# Designing a minibinder against a DUF86 domain-containing protein

One phenylalanine of the target, set among acidic residues, touches two of the starting binder's helices at once. It belongs to a largely helical site on a DUF86 domain-containing protein from Pseudomonadota, and the binder is a three-helix protein of 91 residues. All structures and binding effects here are model predictions, so experiments might show something different.

Target sequence: MSRDALTLREYVDHVITAIGRIARYTDGLDEAAFGDDELVQDAVIRNIEVIGEACRNIRRYFPAFVARHPEVPFQSRVRDAQRAFAWLP

Starting binder: MSARELSPEERARRREILERRLGPEGAEFFSASFEALRQMDDLVKRIKQRRSANDSDSDDGIDVADLITLLQYYADLEVLALLIARAIASR

Modelled complex:
């Protein structure tokens, strides 16, 4: 069965592009203005999801590369952050 | 000409709201994560330029050091997304 997945380079390019979009969408905003702008917030969240999906695919399709580089944080940190901020309402 | 700017008074009020929703530590983390976002555009541009320059035929353009740098920022962005979702849910 042929692979339907992208190359490792292509998944990395998705990460780079998504981070670049987040940087552009937030350009010129301070944190208070960002916190009040639901449209920009949604766009940022969507691109964070793109990064997460690319990282999941890298783990799925390139496990040898991931195993060789345990210092690269391909794993989602959302659950660790939720535990660290459990005291938040 | 800036597209949207808030007055100093409105910025201070929105910051107080953020601190009440997330607590002082959560608000500080939000601000630090947001400042990291502002530094990312230059980093991404430099990485893209390096990859486009085809300075190496030794690999497919994968630089592990660049991945570490990018994904360390992504880890902060995931936490930022959680904080945003909680702030929206509190509205």
């Amino acid at each position: 069965m042929s692979r339907d997945a992208l190359t490792l380079r292509e998944y990395v390019d998705h990460v780079i592009t998504a981070i670049g979009r987040i940087a552009r969408y937030t350009d010129g905003l301070d944190e208070a203005a960002f916190g009040d702008d639901e449209l920009v917030q949604d766009a940022v969240i969507r691109n964070i999801e793109v990064i997460g999906e690319a990282c999941r695919n890298i783990r799925r399709y390139f496990p040898a590369f991931v195993a060789r580089h345990p210092e690269v944080p391909f794993q989602s940190r959302v659950r660790d952050a939720q535990r660290a901020f459990a005291w938040l309402p | 000409m800036s597209a949207r700017e808030l007055s100093p008074e409105e910025r201070a009020r929105r910051r107080e709201i953020l601190e009440r929703r997330l607590g002082p530590e959560g608000a500080e983390f939000f601000s630090a994560s947001f400042e990291a976002l502002r530094q990312m555009d230059d980093l991404v541009k430099r990485i893209k330029q390096r990859r486009s320059a085809n300075d190496s035929d030794s690999d497919d353009g994968i630089d592990v050091a660049d991945l570490i740098t990018l994904l360390q920022y992504y880890a902060d962005l995931e936490v930022l997304a959680l904080l945003i979702a909680r702030a929206i849910a509190s509205r």

Each candidate is made from, and compared with, the best design so far, called the reference. Edited positions are always the binder's.

## The charged rim and the hydrophobic face

Does R to L at position 91 disrupt the binder's association with the target?

Prediction: Yes, association is disrupted. R91, the binder's last residue, forms a salt bridge with target E38 and a hydrogen bond to the backbone of target G35. Leucine can make neither, which may explain the decline, though the candidate's pose is too uncertain to show it. R91 stays.

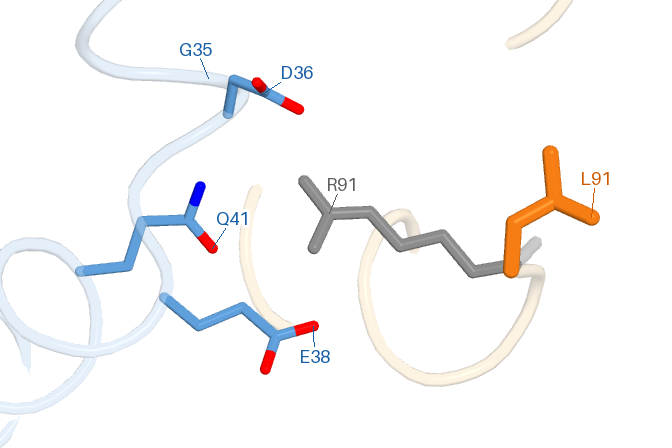
R to L at position 91 near target G35, D36, E38 and Q41, with the old side chain gray, the new one orange and target residues blue. Only one of the repeated predictions is pictured each time, with dashes for its possible hydrogen bonds; the text goes by what most predictions agree on, which may be fewer bonds.

Should I expect R to L at position 51 to boost binding?

Prediction: No, expect no change. In helix 2, R51 pairs with target D13 and touches target I16, but sits near the like charge of target R9. Leucine keeps only a backbone hydrogen bond to R9, so relief from repulsion may offset the lost salt bridge and packing. The edit is set aside.

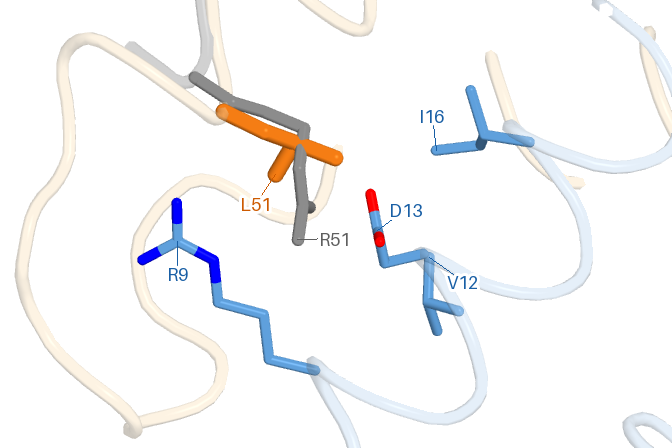
R to L at position 51, with target R9, V12, D13 and I16.

If Y to K at position 74 and V to I at position 79 went into the binder, would the complex be more or less stable?

Prediction: About equally stable. In helix 3, Y74 lies against target I48 and I51 and hydrogen bonds to the backbone of G52. Lysine reaches target I51 and C55, its long carbon chain perhaps standing in for the ring. I79 only grazes target A81, which V79 rests on. Neither edit is kept.

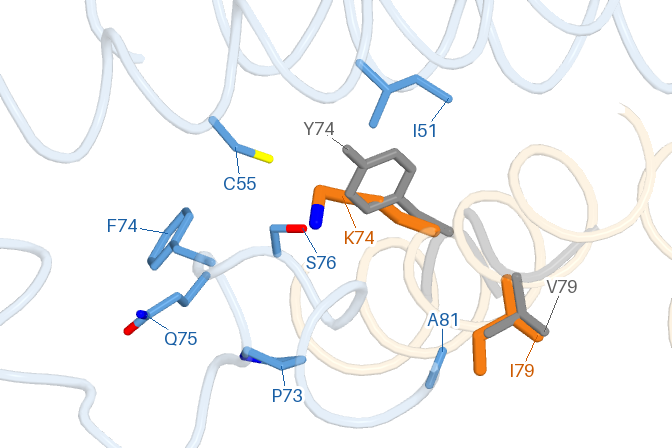
Y to K at position 74 and V to I at position 79, with target I51, C55 and A81.

Does R to Y at position 14 disrupt association?

Prediction: No, association appears unaffected. Tyrosine cannot reproduce the salt bridge from R14, in helix 1, to target D36, so that pair may be dispensable. The candidate has no reliable pose, however, which leaves this in doubt. R14 stays.

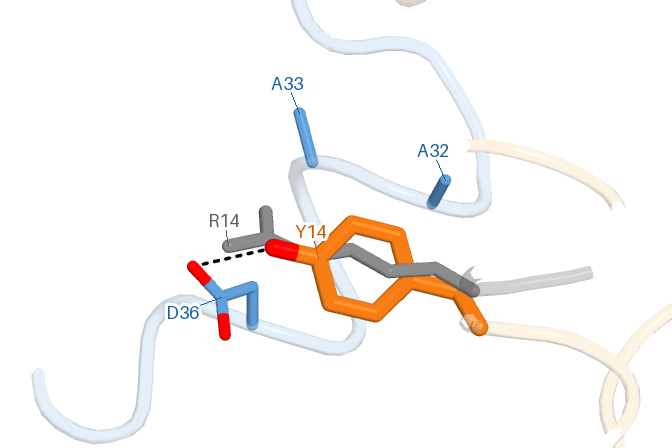
R to Y at position 14, with target A32, A33 and D36.

## Binder helices 1 and 2

Should I expect F to Y at position 30 and R to F at position 51 to boost binding?

Prediction: Yes, a large boost is likely. F51 spreads across target R9, V12, D13 and I16 and adds a backbone hydrogen bond to R9, giving up the salt bridge. Like leucine it removes the charge beside R9, but its ring covers more surface. Y30 retains F30's contact with target E31 and loses that with target F34. The ring at 51 is a plausible cause, but neither edit is tested alone. This candidate becomes the reference.

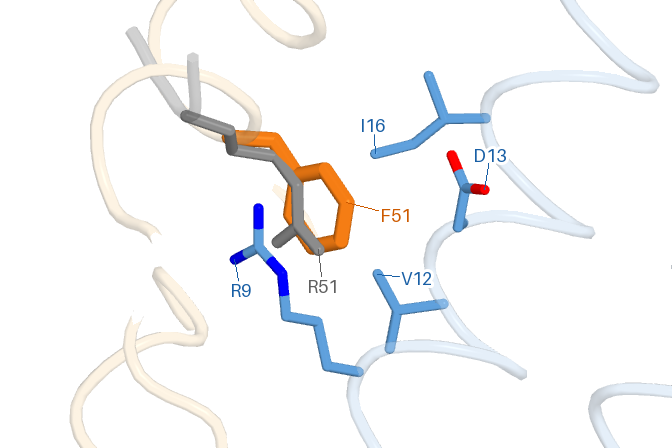
R to F at position 51, with target R9, V12, D13 and I16.

If R to F at position 21 went in, would the complex be more or less stable?

Prediction: Less stable. R21, in helix 1, only brushes target P89, and phenylalanine finds no lasting partner. The contacts do not explain the decline. R21 stays.

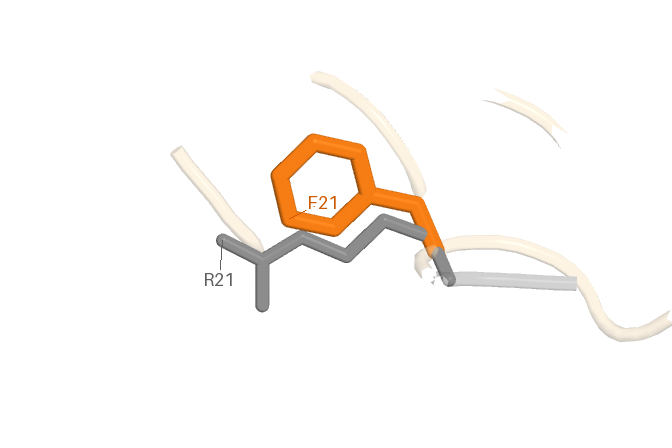
R to F at position 21, with no target residue near enough to draw.

Does S to D at position 31 disrupt association?

Prediction: Yes, association is severely disrupted. S31, in helix 2, hydrogen bonds to target E31, whereas aspartate scarcely reaches it. Replacing a hydrogen bond donor with a negative charge beside a glutamate probably turns attraction into repulsion. S31 stays.

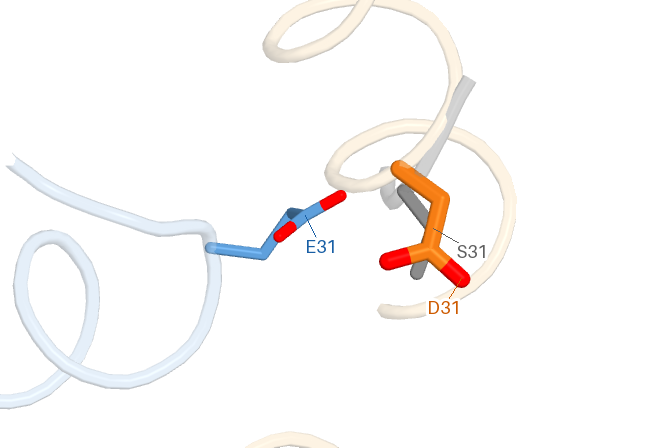
S to D at position 31, with target E31.

## Around target P73, L29 and R9

Should I expect Q to E at position 72 to boost binding?

Prediction: No, expect no change. Both side chains merely skim target P73 from helix 3, so the new charge seems to have little to act on. The edit is dropped.

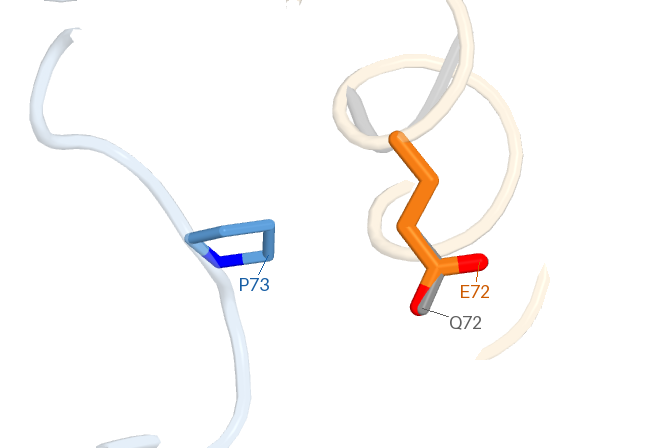
Q to E at position 72, with target P73.

If R to Q at position 4 went in, would the complex be more or less stable?

Prediction: About equally stable. R4, in the binder's opening loop, touches target L29 and hydrogen bonds to the backbone of D27. Glutamine holds neither contact, suggesting that this outlying attachment contributes little. The reference is unchanged.

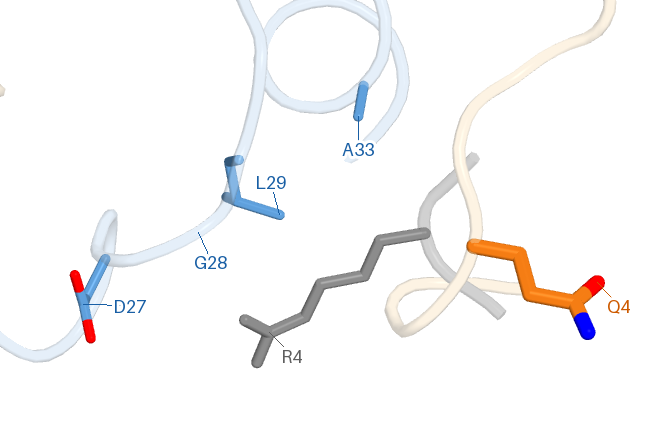
R to Q at position 4, with target D27 and L29.

Does D to P at position 55 disrupt association?

Prediction: No, association is promoted. In the loop between helices 2 and 3, both residues make only slight contact with target R9. Elsewhere, binder M40 gains contact with target I22. Proline may help by stiffening the loop, since its own contacts do not account for the gain. This candidate becomes the reference.

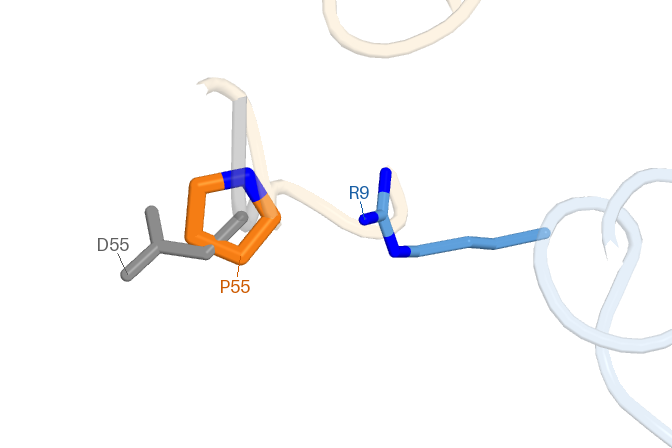
D to P at position 55, with target R9.

Should I expect S to D at position 31 and F to Y at position 51 to boost binding?

Prediction: No, expect a steep decline. No dependable pose emerges to compare with S31's bond to target E31 or F51's packing around target V12 and I16. D31 is already strongly unfavorable alone and could explain the result, so tyrosine's effect remains unknown. Both edits are discarded.

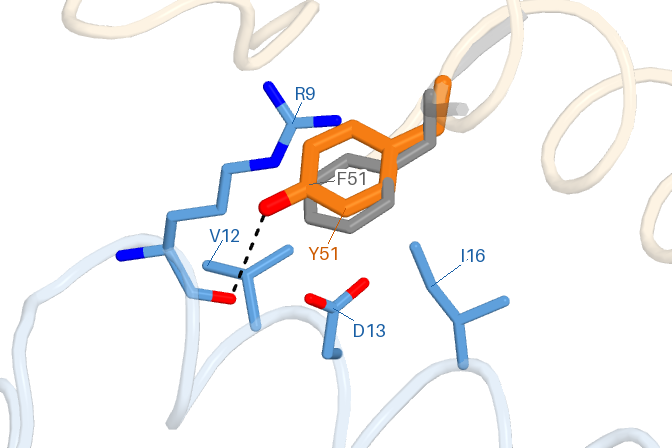
F to Y at position 51, with target R9, V12, D13 and I16.

If I to G at position 68 went in, would the complex be more or less stable?

Prediction: Less stable. I68 rests against target E71 and V72, while glycine hardly meets V72 and P73. Losing the side chain probably costs packing and may also loosen helix 3. I68 stays.

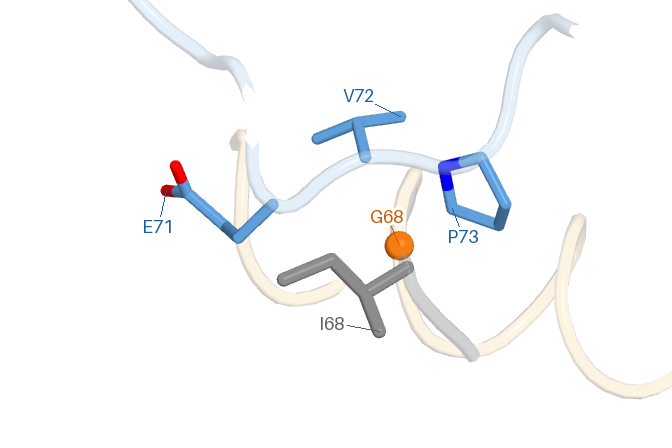
I to G at position 68, with target E71, V72 and P73.

## Binder helices 3 and 2

Does I to R at position 88 disrupt association?

Prediction: No, association is promoted. I88, near the end of helix 3, has no consistent target contact. Arginine forms a salt bridge with target D42 and a hydrogen bond to target Q41, so a long, positive side chain appears to suit this acidic edge. This candidate becomes the reference.

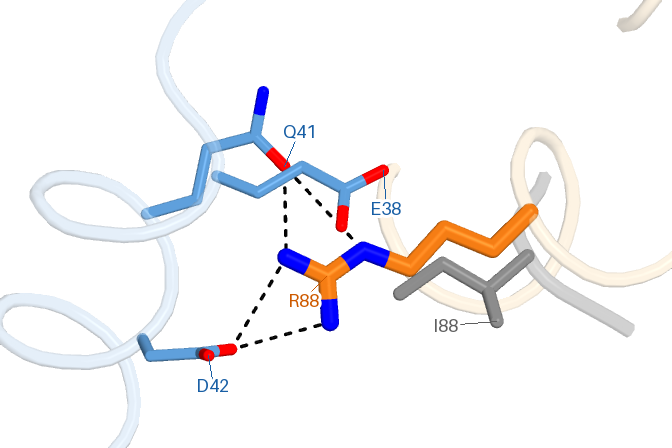
I to R at position 88, with target E38, Q41 and D42.

Should I expect A to Q at position 75 and E to R at position 78 to boost binding?

Prediction: No, expect no change. Where A75 only grazes target R77, glutamine packs against it and hydrogen bonds to the backbone of target P73 and Q75. R78 keeps E78's hydrogen bond to target S76, but loses its packing on S76 and V78 and its bond to the R77 backbone. Gains and losses may cancel, and neither edit is kept.

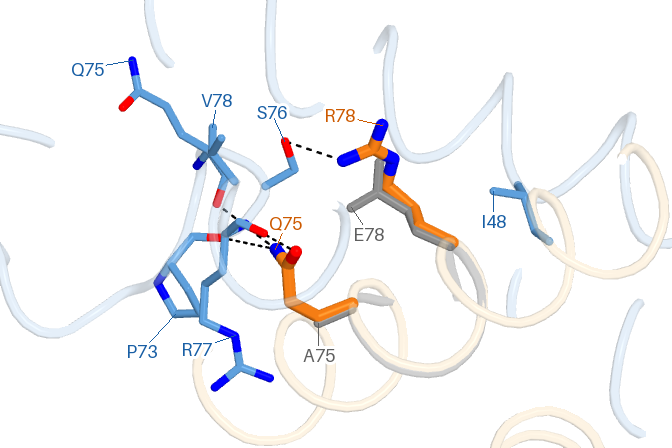
A to Q at position 75 and E to R at position 78, with target P73, Q75, S76, R77 and V78.

If R to A at position 38 went in, would the complex be more or less stable?

Prediction: About equally stable. R38, in helix 2, just brushes target L29 and D30, so there seems little to lose when alanine falls out of reach. R38 stays.

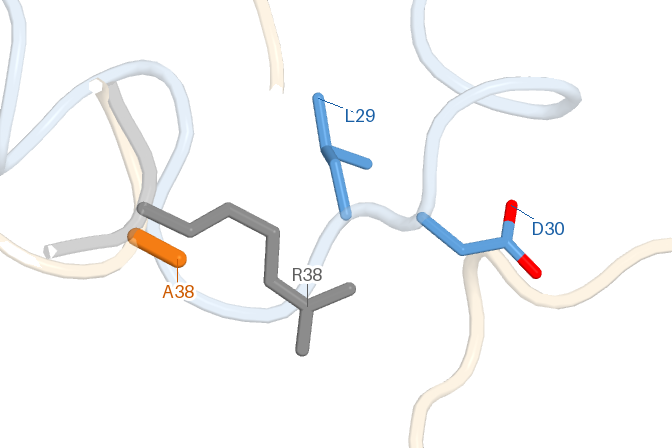
R to A at position 38, with target L29 and D30.

Does K to R at position 48 disrupt association?

Prediction: No, association is unaffected. Arginine keeps lysine's contact with target I16 and adds a salt bridge to target D13 and a hydrogen bond to T17. These bring no clear gain, perhaps because water competes for the same groups. K48 stays.

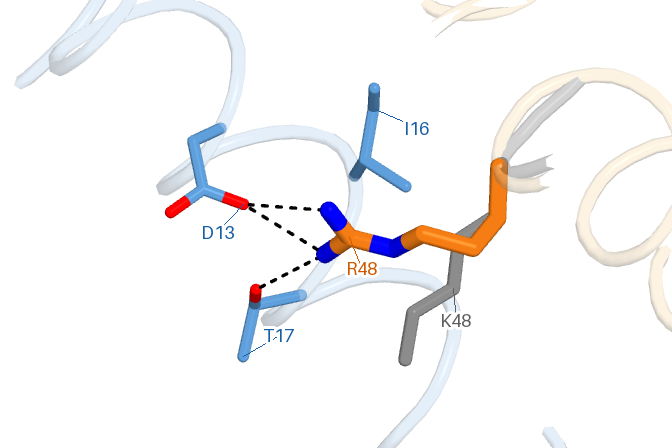
K to R at position 48, with target D13, I16 and T17.

Should I expect L to N at position 77 and L to P at position 82 to boost binding?

Prediction: No, expect a steep decline. L77 sits against target I22 and I48, and L82 against target A81, Q82 and F85. Asparagine would put a polar group on a hydrophobic surface, and proline could break helix 3. The candidate cannot be placed reliably, and either edit could be responsible. Both leucines stay.

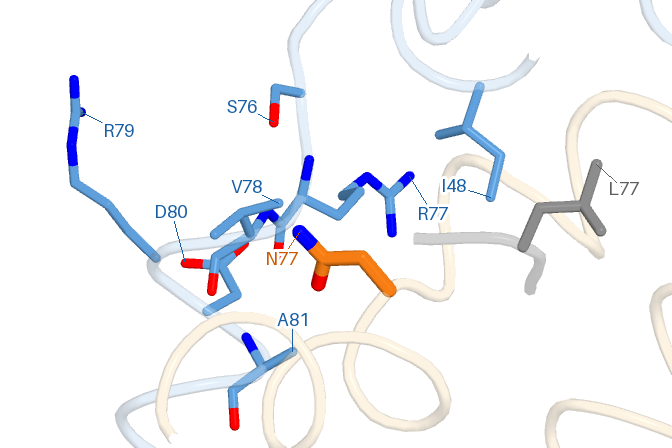
L to N at position 77, laid onto the reference's pose, with target I48 and S76 through A81.

## The whole interface

The best design carries F to Y at position 30, R to F at position 51, D to P at position 55 and I to R at position 88. Its predicted binding is far better than the starting binder's, and its modelled interface is confident.

Final binder: MSARELSPEERARRREILERRLGPEGAEFYSASFEALRQMDDLVKRIKQRFSANPSDSDDGIDVADLITLLQYYADLEVLALLIARARASR

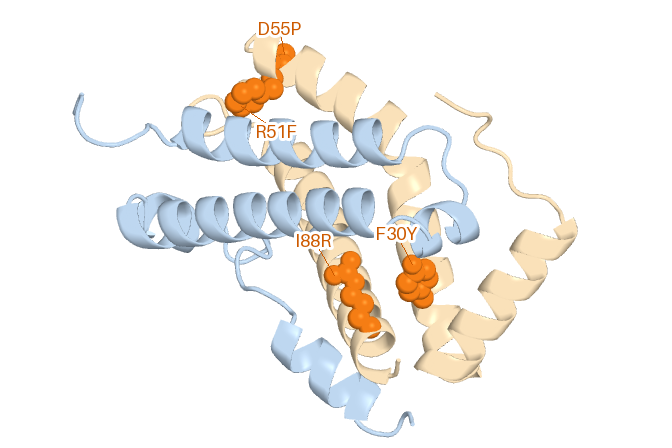
The final complex, with the target pale blue, the binder pale orange and side chains that differ from the start as orange spheres.

The predictions favor a hydrophobic center with polar partners at its edges. Binder L37, M40, V44, I47, L67, L70, L71, Y74 and L77 cover a target surface running from V12, I16, I19 and I22 to I48, I51 and F74, though most are not varied here. They favor a substantial nonpolar side chain at 68, the F51 ring over target V12 and I16 in combination with Y30, and proline in the loop at 55.

Along the target's acidic edge, they favor a neutral hydrogen bond donor at binder position 31 for E31, and arginines at 88 and 91 for D42 and E38. Extra polar contacts from positions 48 and 75 bring no evident benefit in these candidates. The predictions disfavor aspartate at 31, glycine at 68, leucine at 91, phenylalanine at 21, and the combination of asparagine at 77 with proline at 82.